The target is ketohydroxyglutarate aldolase from Arthrobacter, possibly a single domain of it: MNFTVTVQDSHRSEIQDVAERLRARGLEVDRVLEAVGMITGSAPEDRQAELEAVDGVSSVDGEVRFLLPPPDSDIQ

The starting antibody Fv, numbered sequentially along each chain, is: VH: EVQLLESGGGLVQPGGSLRLSCAASGFTFRFNRMSWVRQAPGKGLEWVSAIRGRDGKTYYADSVKGRFTISRDNSKNTLYLQMNSLRAEDTAVYYCAKFEDDSGYWGQGTLVTVSS VL: DIQMTQSPSSLSASVGDRVTITCRASQSIRDFLNWYQQKPGKAPKLLIYAASILQSGVPSRFSGSGSGTDFTLTISSLQPEDFATYYCQQSVDLESLTFGQGTKVEIK

The predicted pose of the binder on its target:
């Protein structure tokens, strides 16, 4: 699942520290956006609460898909 | 505020050595990747080397591999570039840089001239 | 080893012209593409990151587009301060960066 992590304003200049803590909790980091204070990456959906608990994290938002599976999916 | 201040540039003969330094402030130096980028007079930007913050792993462009060594002293917030076996084609302005996905911080650059 | 190729290497244009610069990556870099502006004697300045997002303080006449391997920087109405050299840079691997060779935009 793709997550967008918002970093606390107080930790923006230390965003790589926050990124390292998130990696230790299983986030596969995709982007570190220091200027806007965000980190993007992927992890299992059940990790969201652990990521939210990381020091320097303000919030964690998951990506939601609204598209149906491809026509060759088992659910057809 | 991120600040990067290069020093150690100058005139050196071919085959000589020079050490560049970059003093860093405004961020947690030990966790941040640091890079050297050079620009020969009238030419484009050439990435030279990088060093990871976490484990200190080093990376080099093929043009400098075996001759240049990037290093850091986290206790002094200082990045180094040791340049050995210098050649005329190493003549350039050398920039210390800190790159993120949405930002690039550069020093003022320091000129290295390799000439007889 | 991601190669970045810019086109053209240089161009001459007049104030008010629409200017287009292209950058091609040797493999897909999704939207991990940055554009820099450099004026003589100065360090490069980031204009656009993630292919299309303007950095804070960059005038809206600059725009970026593309994904995968083909990217474009556009200046909709060239201003006197826009005469500079422009570089694309892949941001997939910040520990093995590559820049395009640059595009010099000169006054006609």
């Amino acid at each position: 699942m793709n997550f967008t992590v918002t970093v606390q304003d107080s930790h923006r200049s230390e965003i790589q520290d926050v990124a390292e803590r998130l990696r230790a909790r299983g986030l596969e980091v995709d982007r570190v956006l220091e200027a806007v204070g965000m980190i993007t990456g992927s992890a299992p959906e059940d990790r969201q609460a652990e990521l939210e608990a990381v020091d320097g994290v303000s919030s964690v938002d998951g990506e939601v898909r609204f598209l149906l599976p491809p026509p060759d999916s088992d659910i057809q | 505020e991120v600040q990067l201040l290069e020093s150690g540039g100058g005139l050196v003969q071919p085959g000589g050595s020079l050490r560049l330094s970059c003093a860093a402030s405004g961020f947690t130096f030990r966790f941040n990747r640091m890079s050297w980028v050079r620009q020969a007079p009238g030419k484009g930007l050439e990435w030279v080397s990088a060093i990871r913050g976490r484990d200190g792993k080093t990376y080099y462009a093929d043009s400098v591999k075996g001759r240049f060594t990037i290093s850091r002293d986290n206790s002094k917030n200082t990045l180094y570039l040791q340049m050995n076996s210098l050649r005329a084609e190493d003549t350039a302005v050398y920039y210390c840089a800190k790159f993120e996905d949405d930002s690039g911080y550069w020093g003022q650059g320091t000129l290295v001239t390799v000439s007889s | 080893d991601i190669q970045m190729t810019q086109s053209p290497s240089s161009l001459s244009a007049s104030v008010g012209d629409r200017v287009t610069i292209t950058c091609r990556a040797s493999q897909s870099i999704r939207d991990f593409l940055n554009w820099y502006q450099q004026k003589p004697g100065k360090a490069p300045k980031l204009l656009i990151y993630a292919a299309s997002i303007l950095q804070s303080g960059v005038p809206s006449r600059f725009s970026g587009s593309g994904s995968g391997t083909d990217f474009t920087l556009t200046i909709s109405s060239l201003q006197p301060e826009d005469f500079a050299t422009y570089y694309c840079q892949q941001s997939v691997d910040l520990e093995s960066l590559t820049f395009g060779q640059g595009t010099k935009v000169e006054i006609k």

All structures and effects described here are computed predictions, and none has been tested by experiment.

The first step is heavy-chain E100S, in CDR-H3. The glutamate hydrogen-bonds to target Q16 but lies near the like charge of target E34. The replacement is worth a look, because it is predicted to improve binding. Serine packs against E34, and relief of repulsion probably outweighs losing both the Q16 bond and one from heavy-chain D102 to the target V36 backbone. This variant becomes the current lead.

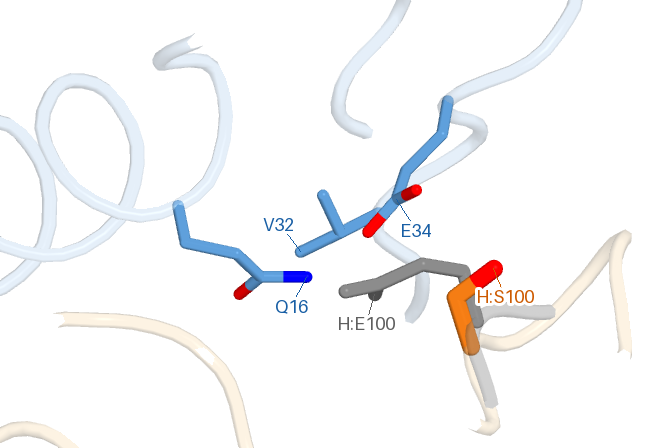
Heavy-chain E100S beside target Q16, V32 and E34, with the old side chain gray, the new one orange and target residues blue. Dashes in these pictures mark polar contacts in a single prediction; the text follows the consensus of the predictions, so the two can differ.

Next comes heavy-chain S100L + D102E + S103T. S100 packs against target E34 and S103 grazes it, while D102 lies against target L33, E34 and A35, hydrogen-bonding to the backbone of the latter two. When these replacements are introduced, the modelled complex is far weaker. No reliable pose emerges. A longer acid may overshoot the backbone groups that aspartate reaches, though the other replacements could also be responsible.

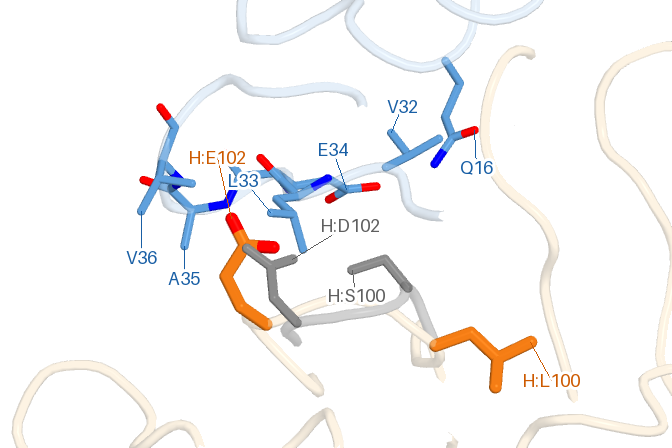
Heavy-chain D102E and S100L, overlaid on the earlier pose, near target Q16 and V32 to V36.

Heavy-chain F31Y + D102N with light-chain F32I alters both chains. F31, in CDR-H1, rests on target D17; D102 holds the target's E34–A35 backbone; and F32, in CDR-L1, rests on target R31. As far as predicted binding goes, the combination is highly detrimental. Its placement is uncertain. Asparagine keeps aspartate's size but trades an acceptor oxygen for a donor, which may suit backbone NH groups poorly.

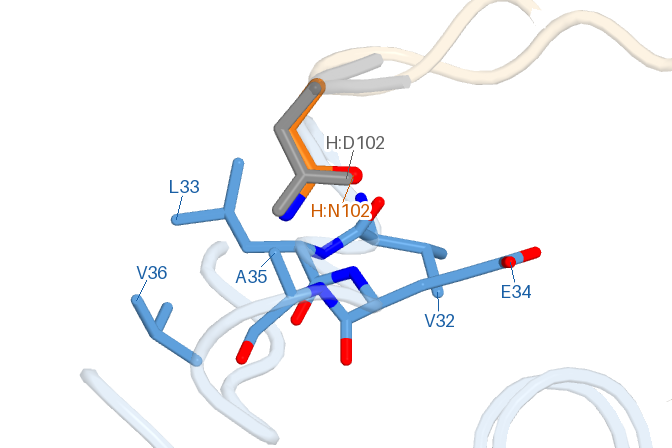
Heavy-chain D102N, overlaid on the earlier pose, beside target V32 to V36.

Heavy-chain F31Y is now paired with light-chain Y49T. F31 packs against target D17, and the framework residue Y49 brushes target L33. The pair is predicted to impair binding. Y31 keeps the D17 contact and adds packing and a hydrogen bond with target E14, but T49 makes no lasting contact and heavy-chain D102 stops packing against target A35. Those losses may outweigh the new bond.

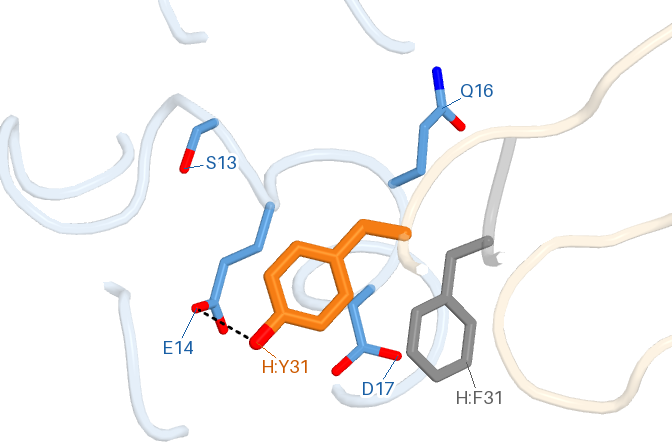
Heavy-chain F31Y with target S13, E14, Q16 and D17.

The following step combines heavy-chain T28N with light-chain F32L. T28, in CDR-H1, only skims target S13 and E14, whereas F32 packs against target R31. With both introduced, the computed complex is much weaker. No dependable pose is found, so the contacts cannot explain the result.

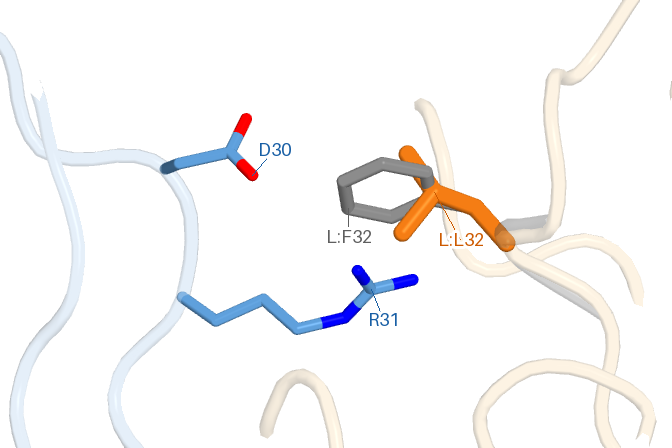
Light-chain F32L, overlaid on the earlier pose, near target D30 and R31.

Heavy-chain T28Q + D102W with light-chain A50Y enlarges three side chains. T28 skims target S13 and E14, D102 grips the target's E34–A35 backbone, and A50, in CDR-L2, grazes target R31. For predicted binding, this set is detrimental. The antibody adopts a different pose, with W102 against target R21 and A24, Y50 against A24, and Q28 just reaching target S10. Tryptophan cannot reproduce aspartate's hydrogen bonds, which may help explain the move.

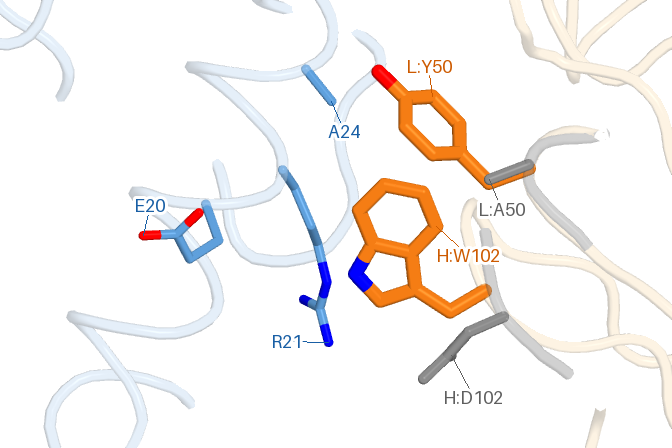
Heavy-chain D102W and light-chain A50Y near target E20, R21 and A24, with the old binder overlaid on the new pose.

In light-chain R30I + Y49W, the arginine being replaced forms a salt bridge with target D30, although it also sits near the positive target R31. Y49 lightly touches target L33. The pair is expected to impair binding severely. The model settles on no trustworthy pose; the missing salt bridge or the bulkier ring could contribute.

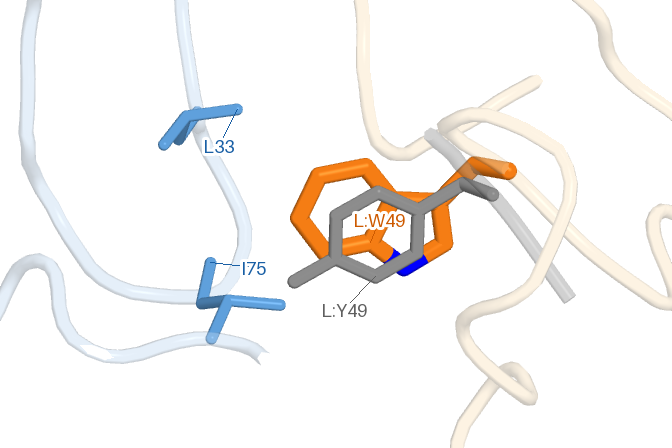
Light-chain Y49W with target L33 and I75.

Another step joins heavy-chain T28S to light-chain I53Y + L97P. T28 has only glancing contact with target S13 and E14, and neither I53 in CDR-L2 nor L97 in CDR-L3 touches the target consistently. When all three are introduced, the predicted complex is tighter. S28 packs against E14 and makes a backbone-to-backbone hydrogen bond with S13, while Y53 and P97 still lack steady contact. Shedding a methyl group may let CDR-H1 approach more closely, though indirect light-chain effects remain possible. All three enter the current lead.

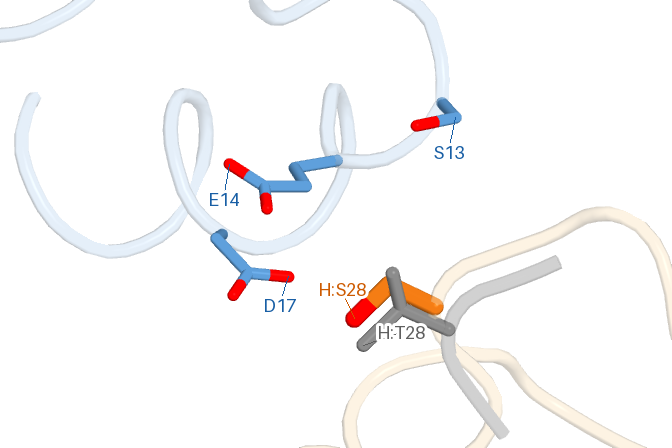
Heavy-chain T28S with target S13, E14 and D17.

Heavy-chain R54K + D102E preserves both charges. R54, in CDR-H2, packs against target E20 and forms a salt bridge with it, close to the like-charged target R23. In the current lead, D102 hydrogen-bonds to the backbone of target E34, A35 and V36. In terms of modelled binding, the pair is strongly detrimental. No convincing pose remains. Both variants carrying D102E fare this way, suggesting that length matters alongside charge, although neither isolates it.

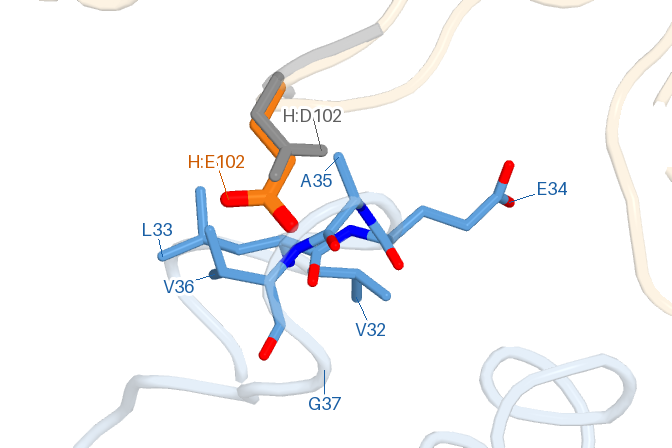
Heavy-chain D102E, overlaid on the earlier pose, beside target V32 to G37.

Heavy-chain S28T + R54G with light-chain R30E changes the serine that contacts target S13 and E14, along with the arginines paired with target E20 and D30, respectively. This combination is predicted to impair binding greatly. The pose is unresolved. Both salt bridges become impossible and an acid is placed near D30, plausible costs that cannot be separated from that of S28T.

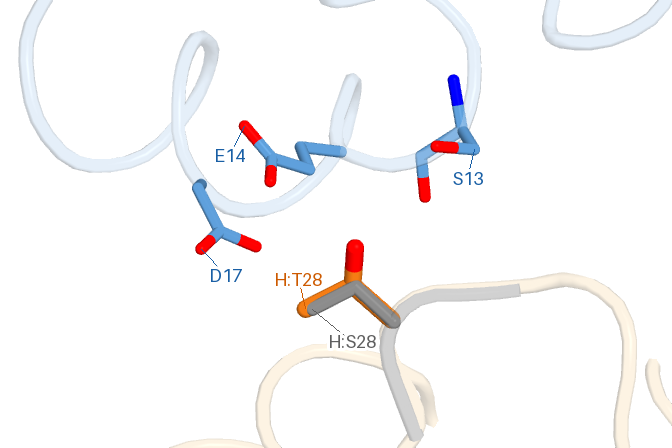
Heavy-chain S28T, overlaid on the earlier pose, near target S13, E14 and D17.

Light-chain F32I is then tried alone, removing the ring that packs against target R31. When it is introduced, the modelled complex is about as tight as before. Isoleucine only brushes R31, so the aromatic contact appears dispensable. Since F31Y also retains a pose in another variant, D102N becomes the likeliest culprit in the earlier step containing all three. The current lead keeps F32.

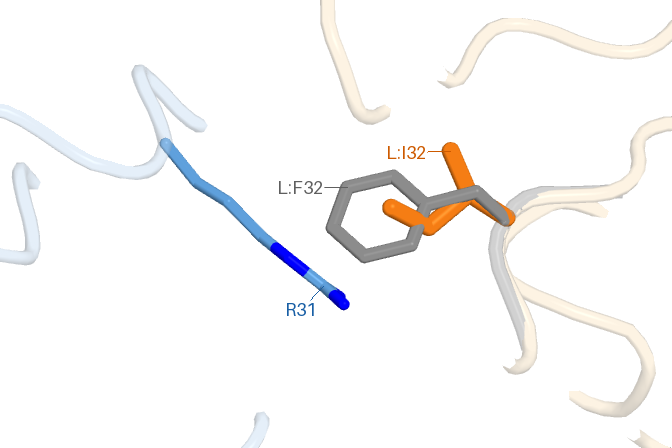
Light-chain F32I beside target R31, with the old binder overlaid on the new pose.

The next combination is heavy-chain R30L + D101N with light-chain R30H. Heavy-chain R30 has no steady target contact, D101 packs against target R31 and hydrogen-bonds to the backbone of target V32, and light-chain R30 pairs with target D30. As far as computed binding goes, these replacements are very detrimental. No credible pose is obtained. Neutralizing D101 beside the positive R31 may hurt, as may losing the D30 salt bridge.

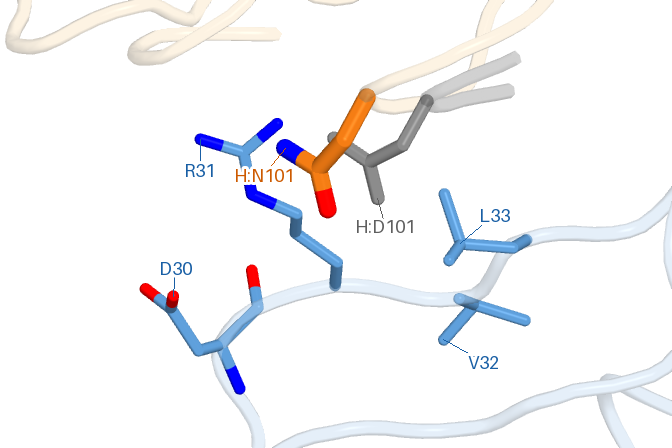
Heavy-chain D101N, overlaid on the earlier pose, near target D30 to L33.

Light-chain F32Q + L94K exchanges two hydrophobic residues for polar ones. F32 packs against target R31, while L94, in CDR-L3, makes no lasting contact. The pair is worth a look, because it is expected to improve binding. Q32 just grazes R31, but K94 hydrogen-bonds to the backbone of target D30, and heavy-chain D101 gains a backbone-to-backbone bond with target V32. These bonds along the target's strand probably compensate for light-chain R30 losing its salt bridge with D30. Both replacements join the current lead.

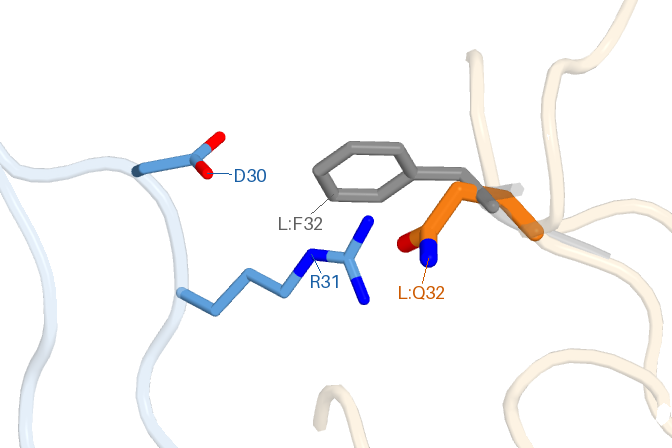
Light-chain F32Q with target D30 and R31.

Heavy-chain S28T is now tested by itself. The serine bonds backbone to backbone with target S13, packs against target E14 and hydrogen-bonds to target D17. When threonine is introduced, the predicted complex is far weaker. T28 merely skims all three residues. Gains elsewhere, including the restored salt bridge between light-chain R30 and target D30, do not make up for this. The branched side chain probably prevents a close approach, which supports a role for T28S in the earlier improvement.

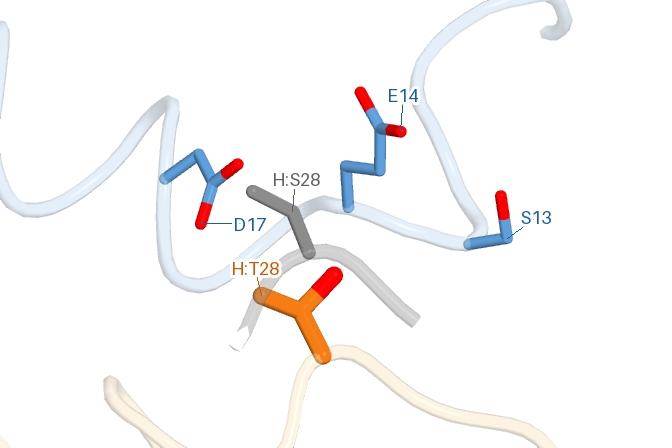
Heavy-chain S28T with target S13, E14 and D17.

Heavy-chain G26F + F27H + K98T replaces two CDR-H1 residues that graze target S13 and a CDR-H3 lysine that forms a salt bridge with target E34. For modelled binding, the set is highly detrimental. H27 packs against target E14 and light-chain Q32 against target R31, but F26 and T98 make no steady contact. Heavy-chain S28 loses its S13 bond and E14 packing, and heavy-chain N32 no longer packs against target Q16. A reshaped CDR-H1 and the lost salt bridge are both plausible causes.

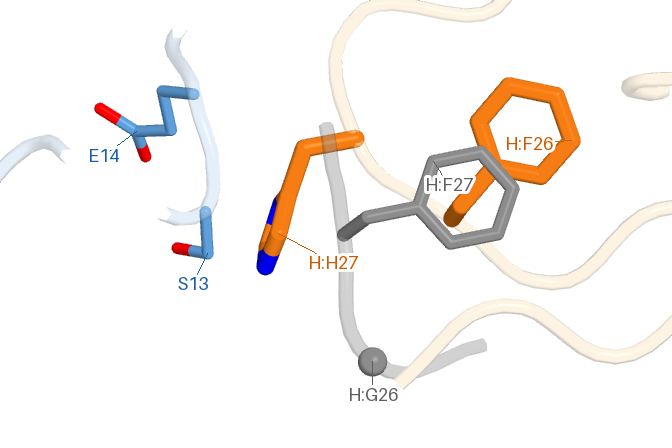
Heavy-chain F27H and G26F near target S13 and E14.

The best design overall carries heavy-chain T28S + E100S and light-chain F32Q + I53Y + L94K + L97P. It is predicted to bind far better than the start, with moderate confidence in its interface.

Its sequence is: VH: EVQLLESGGGLVQPGGSLRLSCAASGFSFRFNRMSWVRQAPGKGLEWVSAIRGRDGKTYYADSVKGRFTISRDNSKNTLYLQMNSLRAEDTAVYYCAKFSDDSGYWGQGTLVTVSS VL: DIQMTQSPSSLSASVGDRVTITCRASQSIRDQLNWYQQKPGKAPKLLIYAASYLQSGVPSRFSGSGSGTDFTLTISSLQPEDFATYYCQQSVDKESPTFGQGTKVEIK

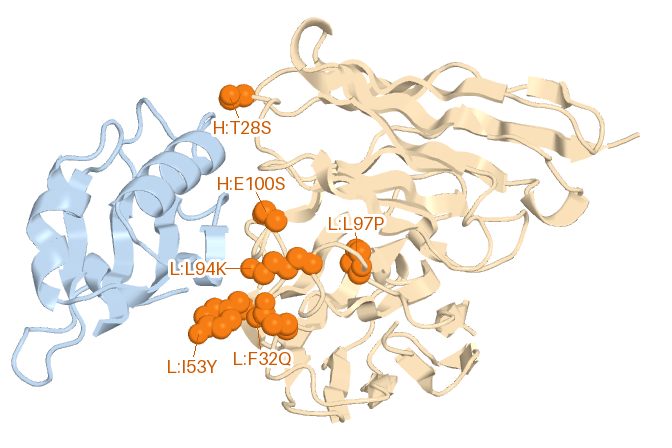
The final complex, with the target pale blue, the binder pale orange and side chains that differ from the start as orange spheres.

The predictions favor a binder that hydrogen-bonds to this target's backbone. Heavy-chain S28, small and unbranched, fits against target S13, E14 and D17. Short acids at heavy-chain 101 and 102 engage target V32 and the E34–V36 loop, while light-chain K94 reaches the backbone of target D30. Around these, the favored design keeps heavy-chain F31, N32 and R54 against the target helix bearing Q16, D17 and E20. It also pairs heavy-chain K98 with target E34 and light-chain D31 with target R31. Light-chain 32 apparently needs no aromatic ring.

The clearest things to avoid are an acid at heavy-chain 100, beside target E34, and threonine at heavy-chain 28. The predictions also disfavor every variant that replaces heavy-chain R54, K98, D101 or D102, or light-chain R30 or Y49, although these positions change only in combinations and their individual importance remains uncertain.